Antibody design against a DUF1876 domain-containing protein

The target is a DUF1876 domain-containing protein from Catellatospora.

Target sequence: MTALKHWTLNVTIAEQDERRTSAVAVLVDDKGRILQSQATALRAPVDSYVPAVGDELAAGRALTALGWHLQAQAETDLDRSRG

Starting antibody Fv, numbered sequentially along each chain: VH: EVQLQQSGAELVKPGASVKLSCTASGFSYKIPGGHWVKQRPEQGLEWIGRIDLENGETKYDPKFQGKATITADTSSNTAYLQLSSLTSEDTAVYYCARGQLPRYWGQGTTLTVSS VL: DIVLTQSQKFMSTSVGDRVSVTCKASQNIYNNLAWYQQKPGQSPKALIYSVSSRYSGVPDRFTGSGSGTDFTLTISNVQSEDLAEYFCQQFDYDLFTFGGGTKLEIK

The predicted pose of the binder on its target:
Amino acid sequence: MTALKHWTLNVTIAEQDERRTSAVAVLVDDKGRILQSQATALRAPVDSYVPAVGDELAAGRALTALGWHLQAQAETDLDRSRG
Amino acid sequence: EVQLQQSGAELVKPGASVKLSCTASGFSYKIPGGHWVKQRPEQGLEWIGRIDLENGETKYDPKFQGKATITADTSSNTAYLQLSSLTSEDTAVYYCARGQLPRYWGQGTTLTVSS
Amino acid sequence: DIVLTQSQKFMSTSVGDRVSVTCKASQNIYNNLAWYQQKPGQSPKALIYSVSSRYSGVPDRFTGSGSGTDFTLTISNVQSEDLAEYFCQQFDYDLFTFGGGTKLEIK
């Protein structure tokens, strides 16, 4: 029987003004452990105002940071299993 | 046990280039992040850049753009740092490090740039 | 550009004491902060990731706290082997940077 695990990932985006969009990514694993990250995207004054780009950049950066936190957790969990 | 073994000390003249190496062993799976860090005598740590060992993508601190080139050979589990147009400002200990943040550090390689 | 400032370059303490090393970021870095220890003549050692998570093998007398721009590494029950320089480090999508370091001396 294949063991299946269900994790949830929520991304919340806030378009704070024309220049600033922030995103929070929250991961909850099957044991209730919570991992989160946050990021901001700032529009350069010379760039066109396209809200979807701010949303995509902020969310993407938050998800990337979450991946780094998760892999750091994996690295130390592996060390504990060896020791 | 996880180990990062760096190449030996280098004494080079100004204007030359040098290529430092860092070989990883003891990992049960490949760790994707490969970092290089500079430490001048009695100074702090300066992040030079990183390479993603899975896809070869690099990122550099702007201060090292054009000075440093980071490469890797995944078959030998070795990362490289090439420094060009050496000056006395490049005299330092150079550390390699692995892990996303990173976790594991090499012993350091002393580079001396002297006439 | 994100700058991490460790305002105390040098700190002196005694075995058994509690000491706090501070790190201030020039802008909000959320929880993207790590701490490193470098003992004299040695390479850096990773202590803490994600502000407060200890790596395997790090004694629980090392604790990290803070958020946003203000972060602290606290060493309780200081031991003689804790003589080292301590660096905070931030990471984001584009760049990693280190604080200037804090040298801890044990009397």

All structures and binding effects described here are predicted by computation, not measured.

The first design, heavy Q100A, outperforms the starting antibody by a wide margin in silico and becomes the parent sequence. In CDR-H3, glutamine lies against target W68 and Q71 and hydrogen-bonds to Q71. Alanine gives up that bond but keeps the packing and a backbone hydrogen bond to target E75, while heavy P32 comes to touch Q71. A short side chain probably lets these surfaces meet without immobilizing a flexible polar group.

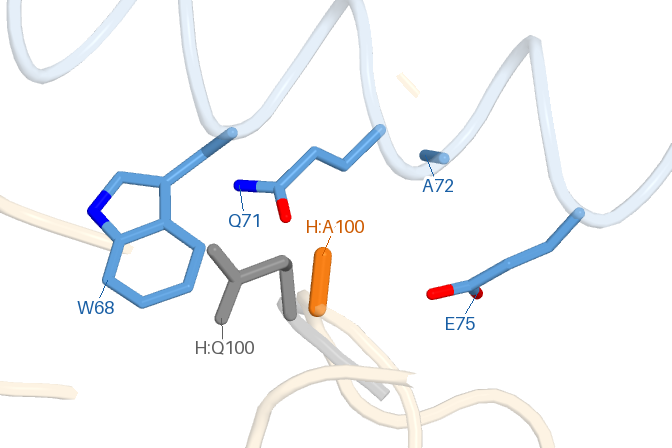
Heavy Q100A beside target W68, Q71, A72 and E75, with the old side chain gray, the new one orange and target residues blue. The close-ups each come from a single predicted structure, whose polar contacts are dashed; the text counts only contacts that most of the models share.

Heavy G99T with light Y93R severely underperforms the parent sequence in silico. No reliable complex emerges, so only the old contacts offer clues. Heavy G99 grazes target E75, and light Y93 rests on target R61 and T64. Threonine may strain CDR-H3, or arginine may be repelled by R61.

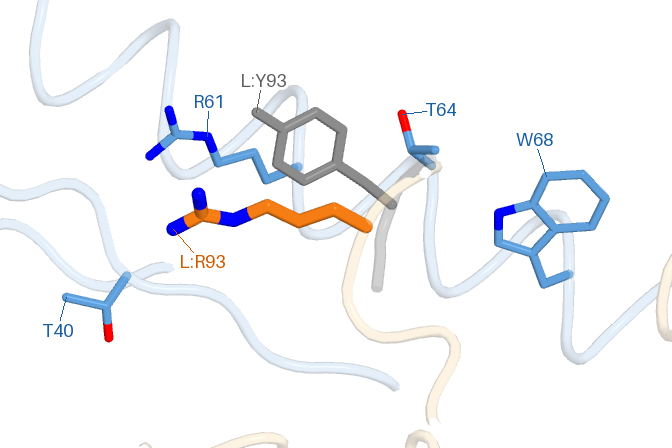
Light Y93R with target T40, R61, T64 and W68.

Combining heavy R103N and light F91P also underperforms heavily in silico, leaving the binding mode uncertain. In the parent sequence, heavy R103 forms a salt bridge with target D79, and light F91 lies against target W68 and H69. The design removes both the charge and the ring, and proline may also distort CDR-L3.

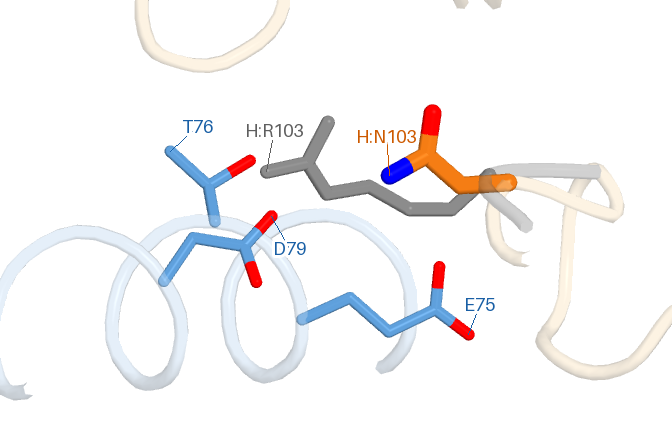
Heavy R103N near target E75, T76 and D79.

The design carrying heavy A100K and light S56T underperforms in silico. Lysine keeps alanine's contacts, and threonine adds hydrogen bonding to target T76. However, heavy P32 leaves target Q71 and light R54 loses its backbone bond to target R80, despite gains elsewhere. Restoring a long side chain at heavy 100 may be the cost, though neither mutation is tested alone.

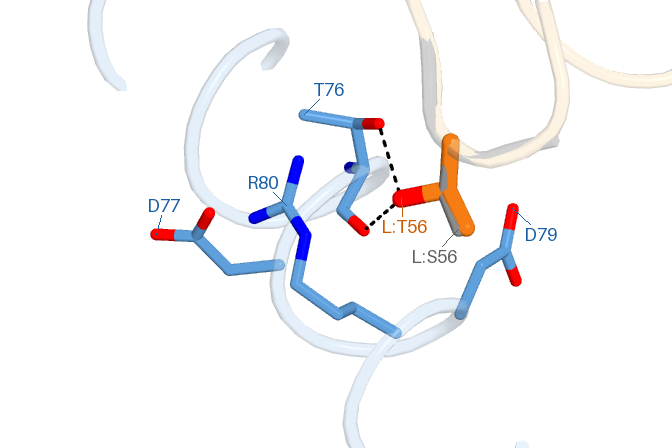
Light S56T among target T76, D77, D79 and R80.

Heavy G33Y/R103H outperforms the parent sequence in silico and takes its place. The CDR-H1 glycine has no lasting target contact, whereas tyrosine reaches target W68. Histidine trades the salt bridge for hydrogen bonds to target E75 and D79. Heavy P32 and light S56 lose some contacts, but covering the tryptophan, pairing with the acids, or both apparently outweigh this.

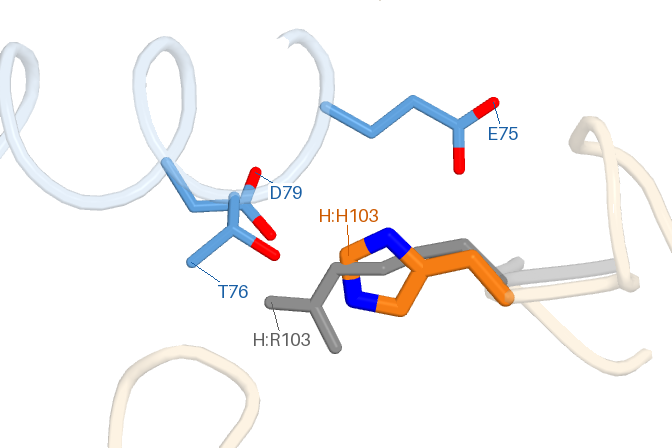
Heavy R103H facing target E75, T76 and D79.

With light F91W, the design underperforms in silico. Tryptophan meets the same target residues as phenylalanine, W68 and H69, so the contacts do not explain the decline. The larger ring may fit this CDR-L3 site less comfortably.

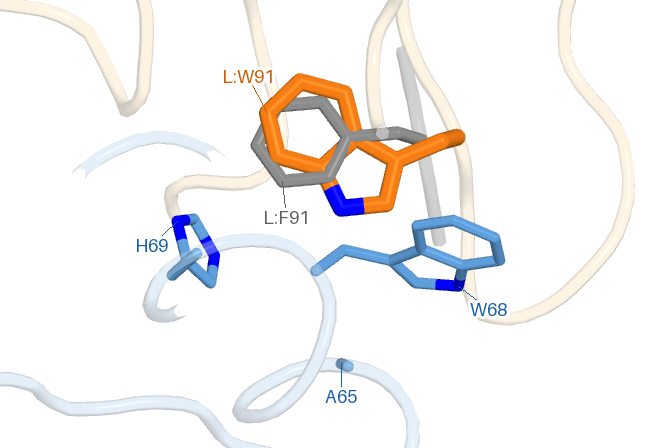
Light F91W against target A65, W68 and H69.

Heavy F27W performs on a par with the parent sequence in silico and is not kept. The CDR-H1 phenylalanine only brushes target R82, and tryptophan finds no stable contact. Heavy H103 loses its bond to target D79 without evident cost. Extra bulk at this edge seems to offer nothing.

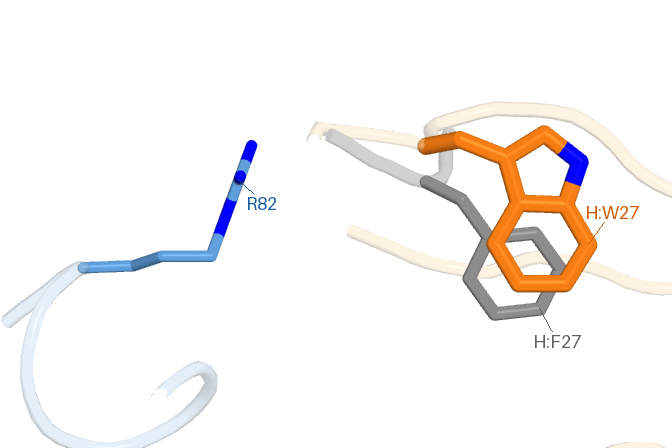
Heavy F27W and target R82.

For light Y49N/S50A, the result is marked underperformance in silico. Light Y49, a framework residue, spreads over A72, Q73 and T76 on the target helix, and neighboring light S50 hydrogen-bonds to target H69. Both replacements make only glancing contact, and light N31 loses its bond to the target Q36 backbone and its packing against H69. The pair appears to loosen a whole light-chain patch.

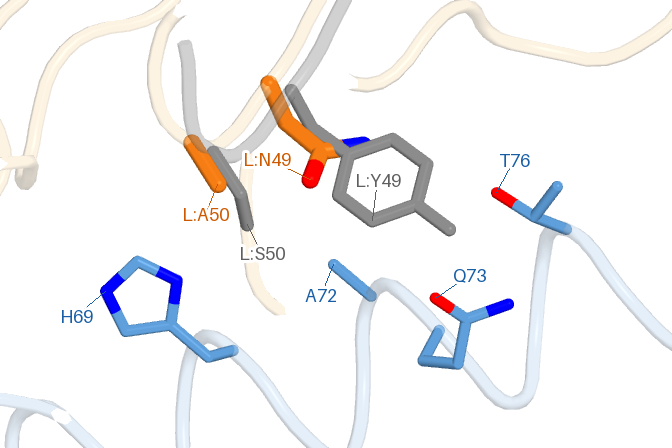
Light Y49N/S50A along target H69, A72, Q73 and T76.

Heavy L101Y together with light F96W underperforms in silico. Tyrosine stays against target A72 and gains a hydrogen bond to H69, but loses leucine's contact with W68, which the new tryptophan still touches. Heavy I31 and H103 lose interactions with target E75, while other contacts form. Two enlarged side chains may crowd the center of the interface.

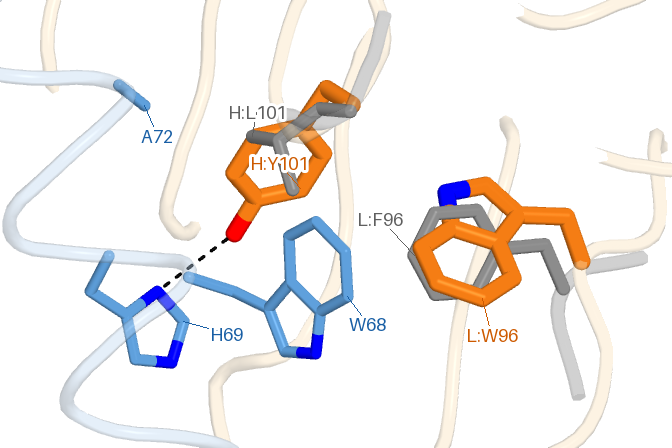
Heavy L101Y and light F96W around target W68, H69 and A72.

Light S50T/S56T comes out level in silico, so the parent sequence stands. Light T50 preserves the hydrogen bond to target H69 and adds packing there, while light T56 bonds to target T76 and reaches R80. Losses at light N31 and R54 may offset these gains. The tolerance of S56T here points tentatively to heavy A100K as the earlier liability.

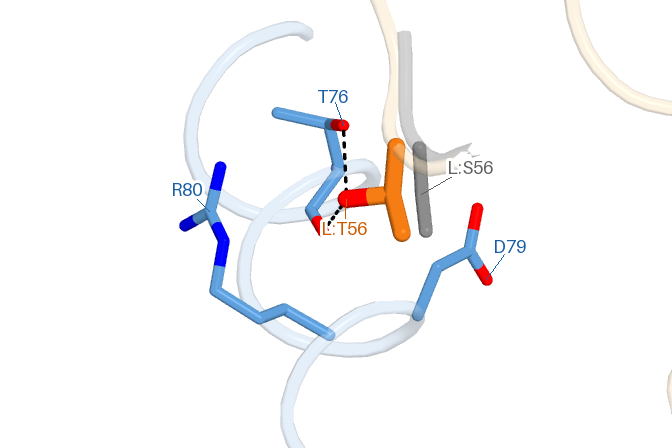
Light S56T next to target T76, D79 and R80.

Heavy Y104W neither outperforms nor underperforms in silico and is set aside. Tyrosine touches and hydrogen-bonds to target D79. Tryptophan drops the bond but extends over target E75, which heavy I31 no longer contacts. Broader packing seems to balance the losses at this end of CDR-H3.

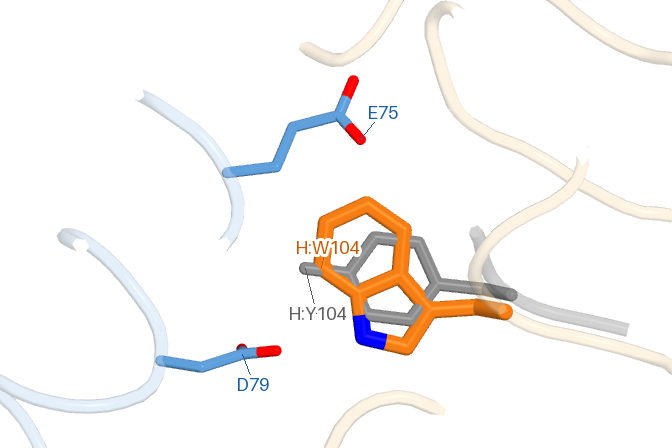
Heavy Y104W beside target E75 and D79.

On its own, light Y49E underperforms drastically in silico, and the complex cannot be modelled with confidence. Tyrosine offers a broad face to target A72, Q73 and T76. Glutamate is smaller and brings a charge to this uncharged patch, which probably suits a ring much better.

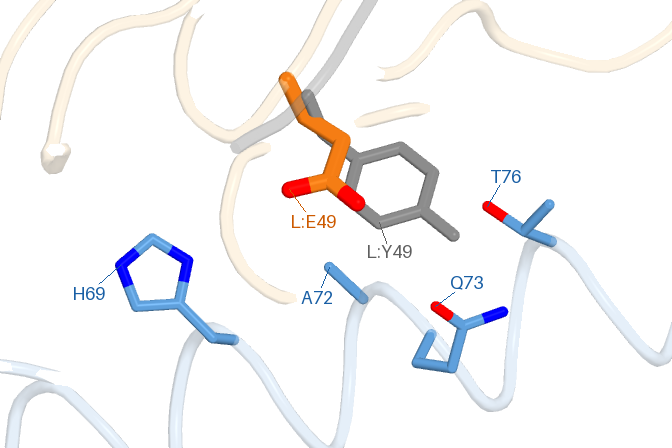
Light Y49E with target H69, A72, Q73 and T76.

The light N32Q/S56N design underperforms in silico. Lengthening the CDR-L1 amide breaks its hydrogen bond to target H69, and light N31 stops packing against that residue. Heavy H103 also loses its bond to target E75. Light N56 gains contacts with target T76 and R80, making disruption around H69 the likelier cause.

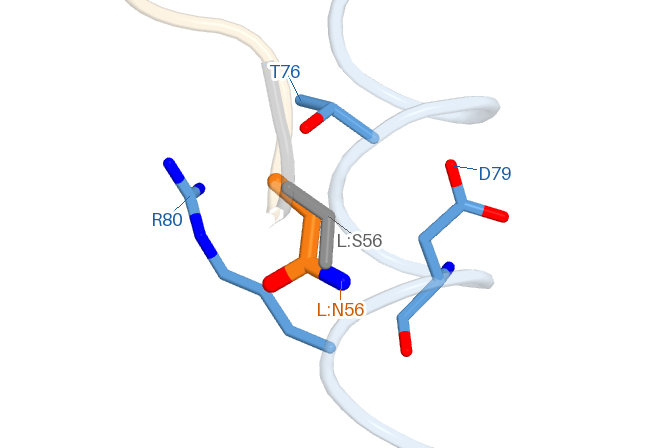
Light S56N near target T76, D79 and R80.

Light F96N leaves performance essentially unchanged in silico and is not carried forward. The CDR-L3 ring's contact with target W68 disappears, but the backbone of light D92 now hydrogen-bonds to W68. Either the ring contributes little or the new bond compensates.

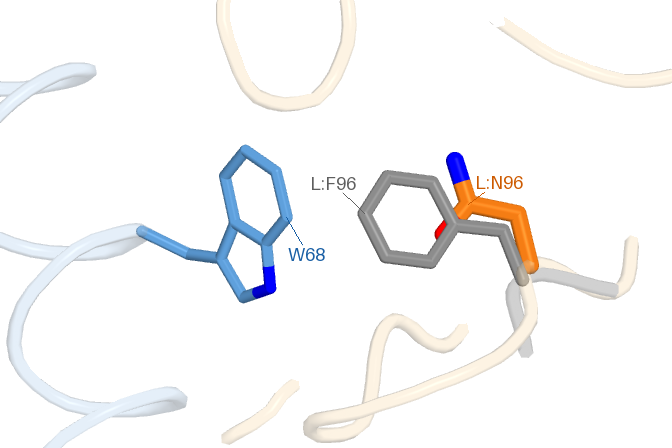
Light F96N and target W68.

At the same position, light F96Y greatly underperforms in silico. Tyrosine only skims target W68, heavy A100 loses target Q71, and light N31 no longer packs against target H69. New contacts with target E75 and T76 do not make up the difference. Since a smaller polar residue is tolerated, the added hydroxyl may lack room and shift the interface.

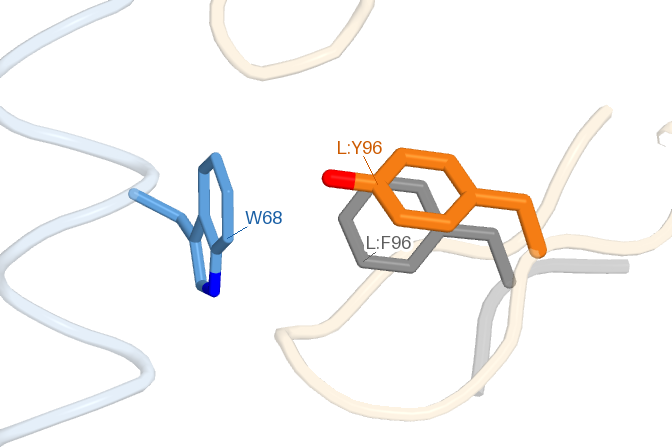
Light F96Y beside target W68.

Light L33F/S56Y outperforms in silico and becomes the new parent sequence. Neither residue at light 33 makes steady target contact, so any effect there is presumably indirect. In CDR-L2, serine touches only target D79, whereas tyrosine also covers R80 and G83, with a backbone bond to T76. Light D92 gains a bond to target W68, while heavy H103 loses one to E75 and light R54 one to R80. Wider coverage of the helix end may help, but the mutations are not separated.

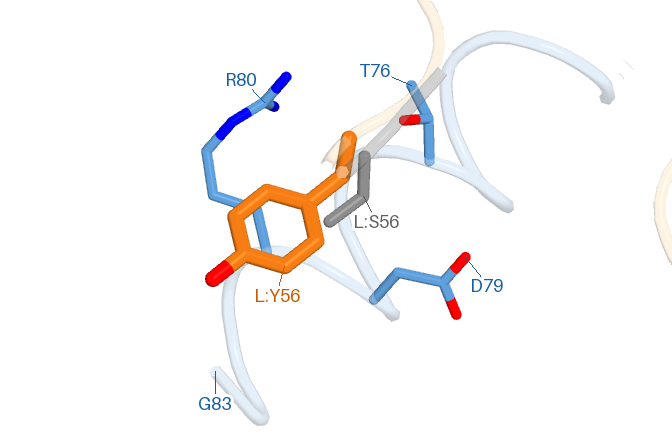
Light S56Y with target T76, D79, R80 and G83.

Light Y49S/F91Q underperforms this parent sequence by a large margin in silico and yields no dependable complex. Polar side chains replace the ring over target A72, Q73 and T76 and the ring against target W68 and H69. The result is consistent with the earlier substitutions at both positions.

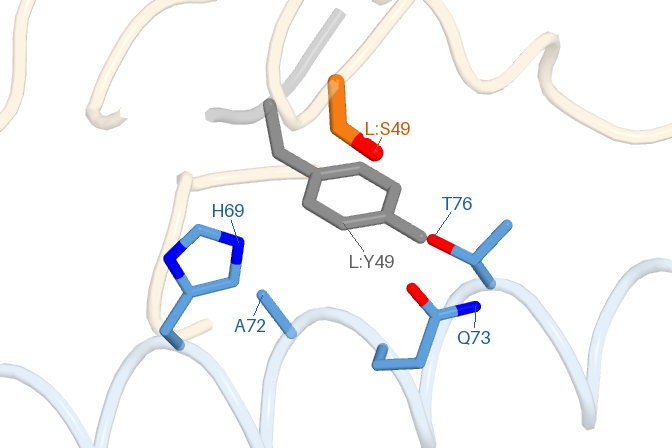
Light Y49S near target H69, A72, Q73 and T76.

The best design overall carries heavy G33Y/Q100A/R103H and light L33F/S56Y. It far outperforms the starting antibody in silico, and its interface is predicted with confidence.

Final sequence: VH: EVQLQQSGAELVKPGASVKLSCTASGFSYKIPYGHWVKQRPEQGLEWIGRIDLENGETKYDPKFQGKATITADTSSNTAYLQLSSLTSEDTAVYYCARGALPHYWGQGTTLTVSS VL: DIVLTQSQKFMSTSVGDRVSVTCKASQNIYNNFAWYQQKPGQSPKALIYSVSSRYYGVPDRFTGSGSGTDFTLTISNVQSEDLAEYFCQQFDYDLFTFGGGTKLEIK

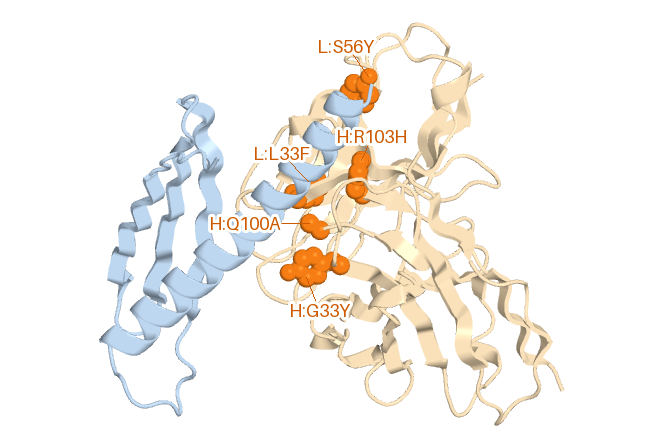
The final complex, with the target pale blue, the antibody pale orange and the mutated side chains as orange spheres.

The predictions favor a binder that follows the target helix from W68 to R80. Around target W68 and H69, they favor closely fitting nonpolar groups: alanine at heavy 100, phenylalanine at light 91 and, with less direct evidence, tyrosine at heavy 33 and leucine at heavy 101. Target H69 appears to want short hydrogen-bonding partners, asparagine at light 32 and serine or threonine at light 50. Every design that replaces light Y49, over target A72, Q73 and T76, fares far worse.

Farther along, target D79 is served by histidine at heavy 103 and an aromatic residue at heavy 104, and tyrosine at light 56 covers the helix end. Heavy G99 and light Y93 are safest left alone, although they change only as a pair. The predictions argue against long side chains at heavy 100, charged or smaller polar residues at light 49, and rings larger than phenylalanine at light 91 or 96. Additional hydrogen bonds do not by themselves ensure better predicted binding.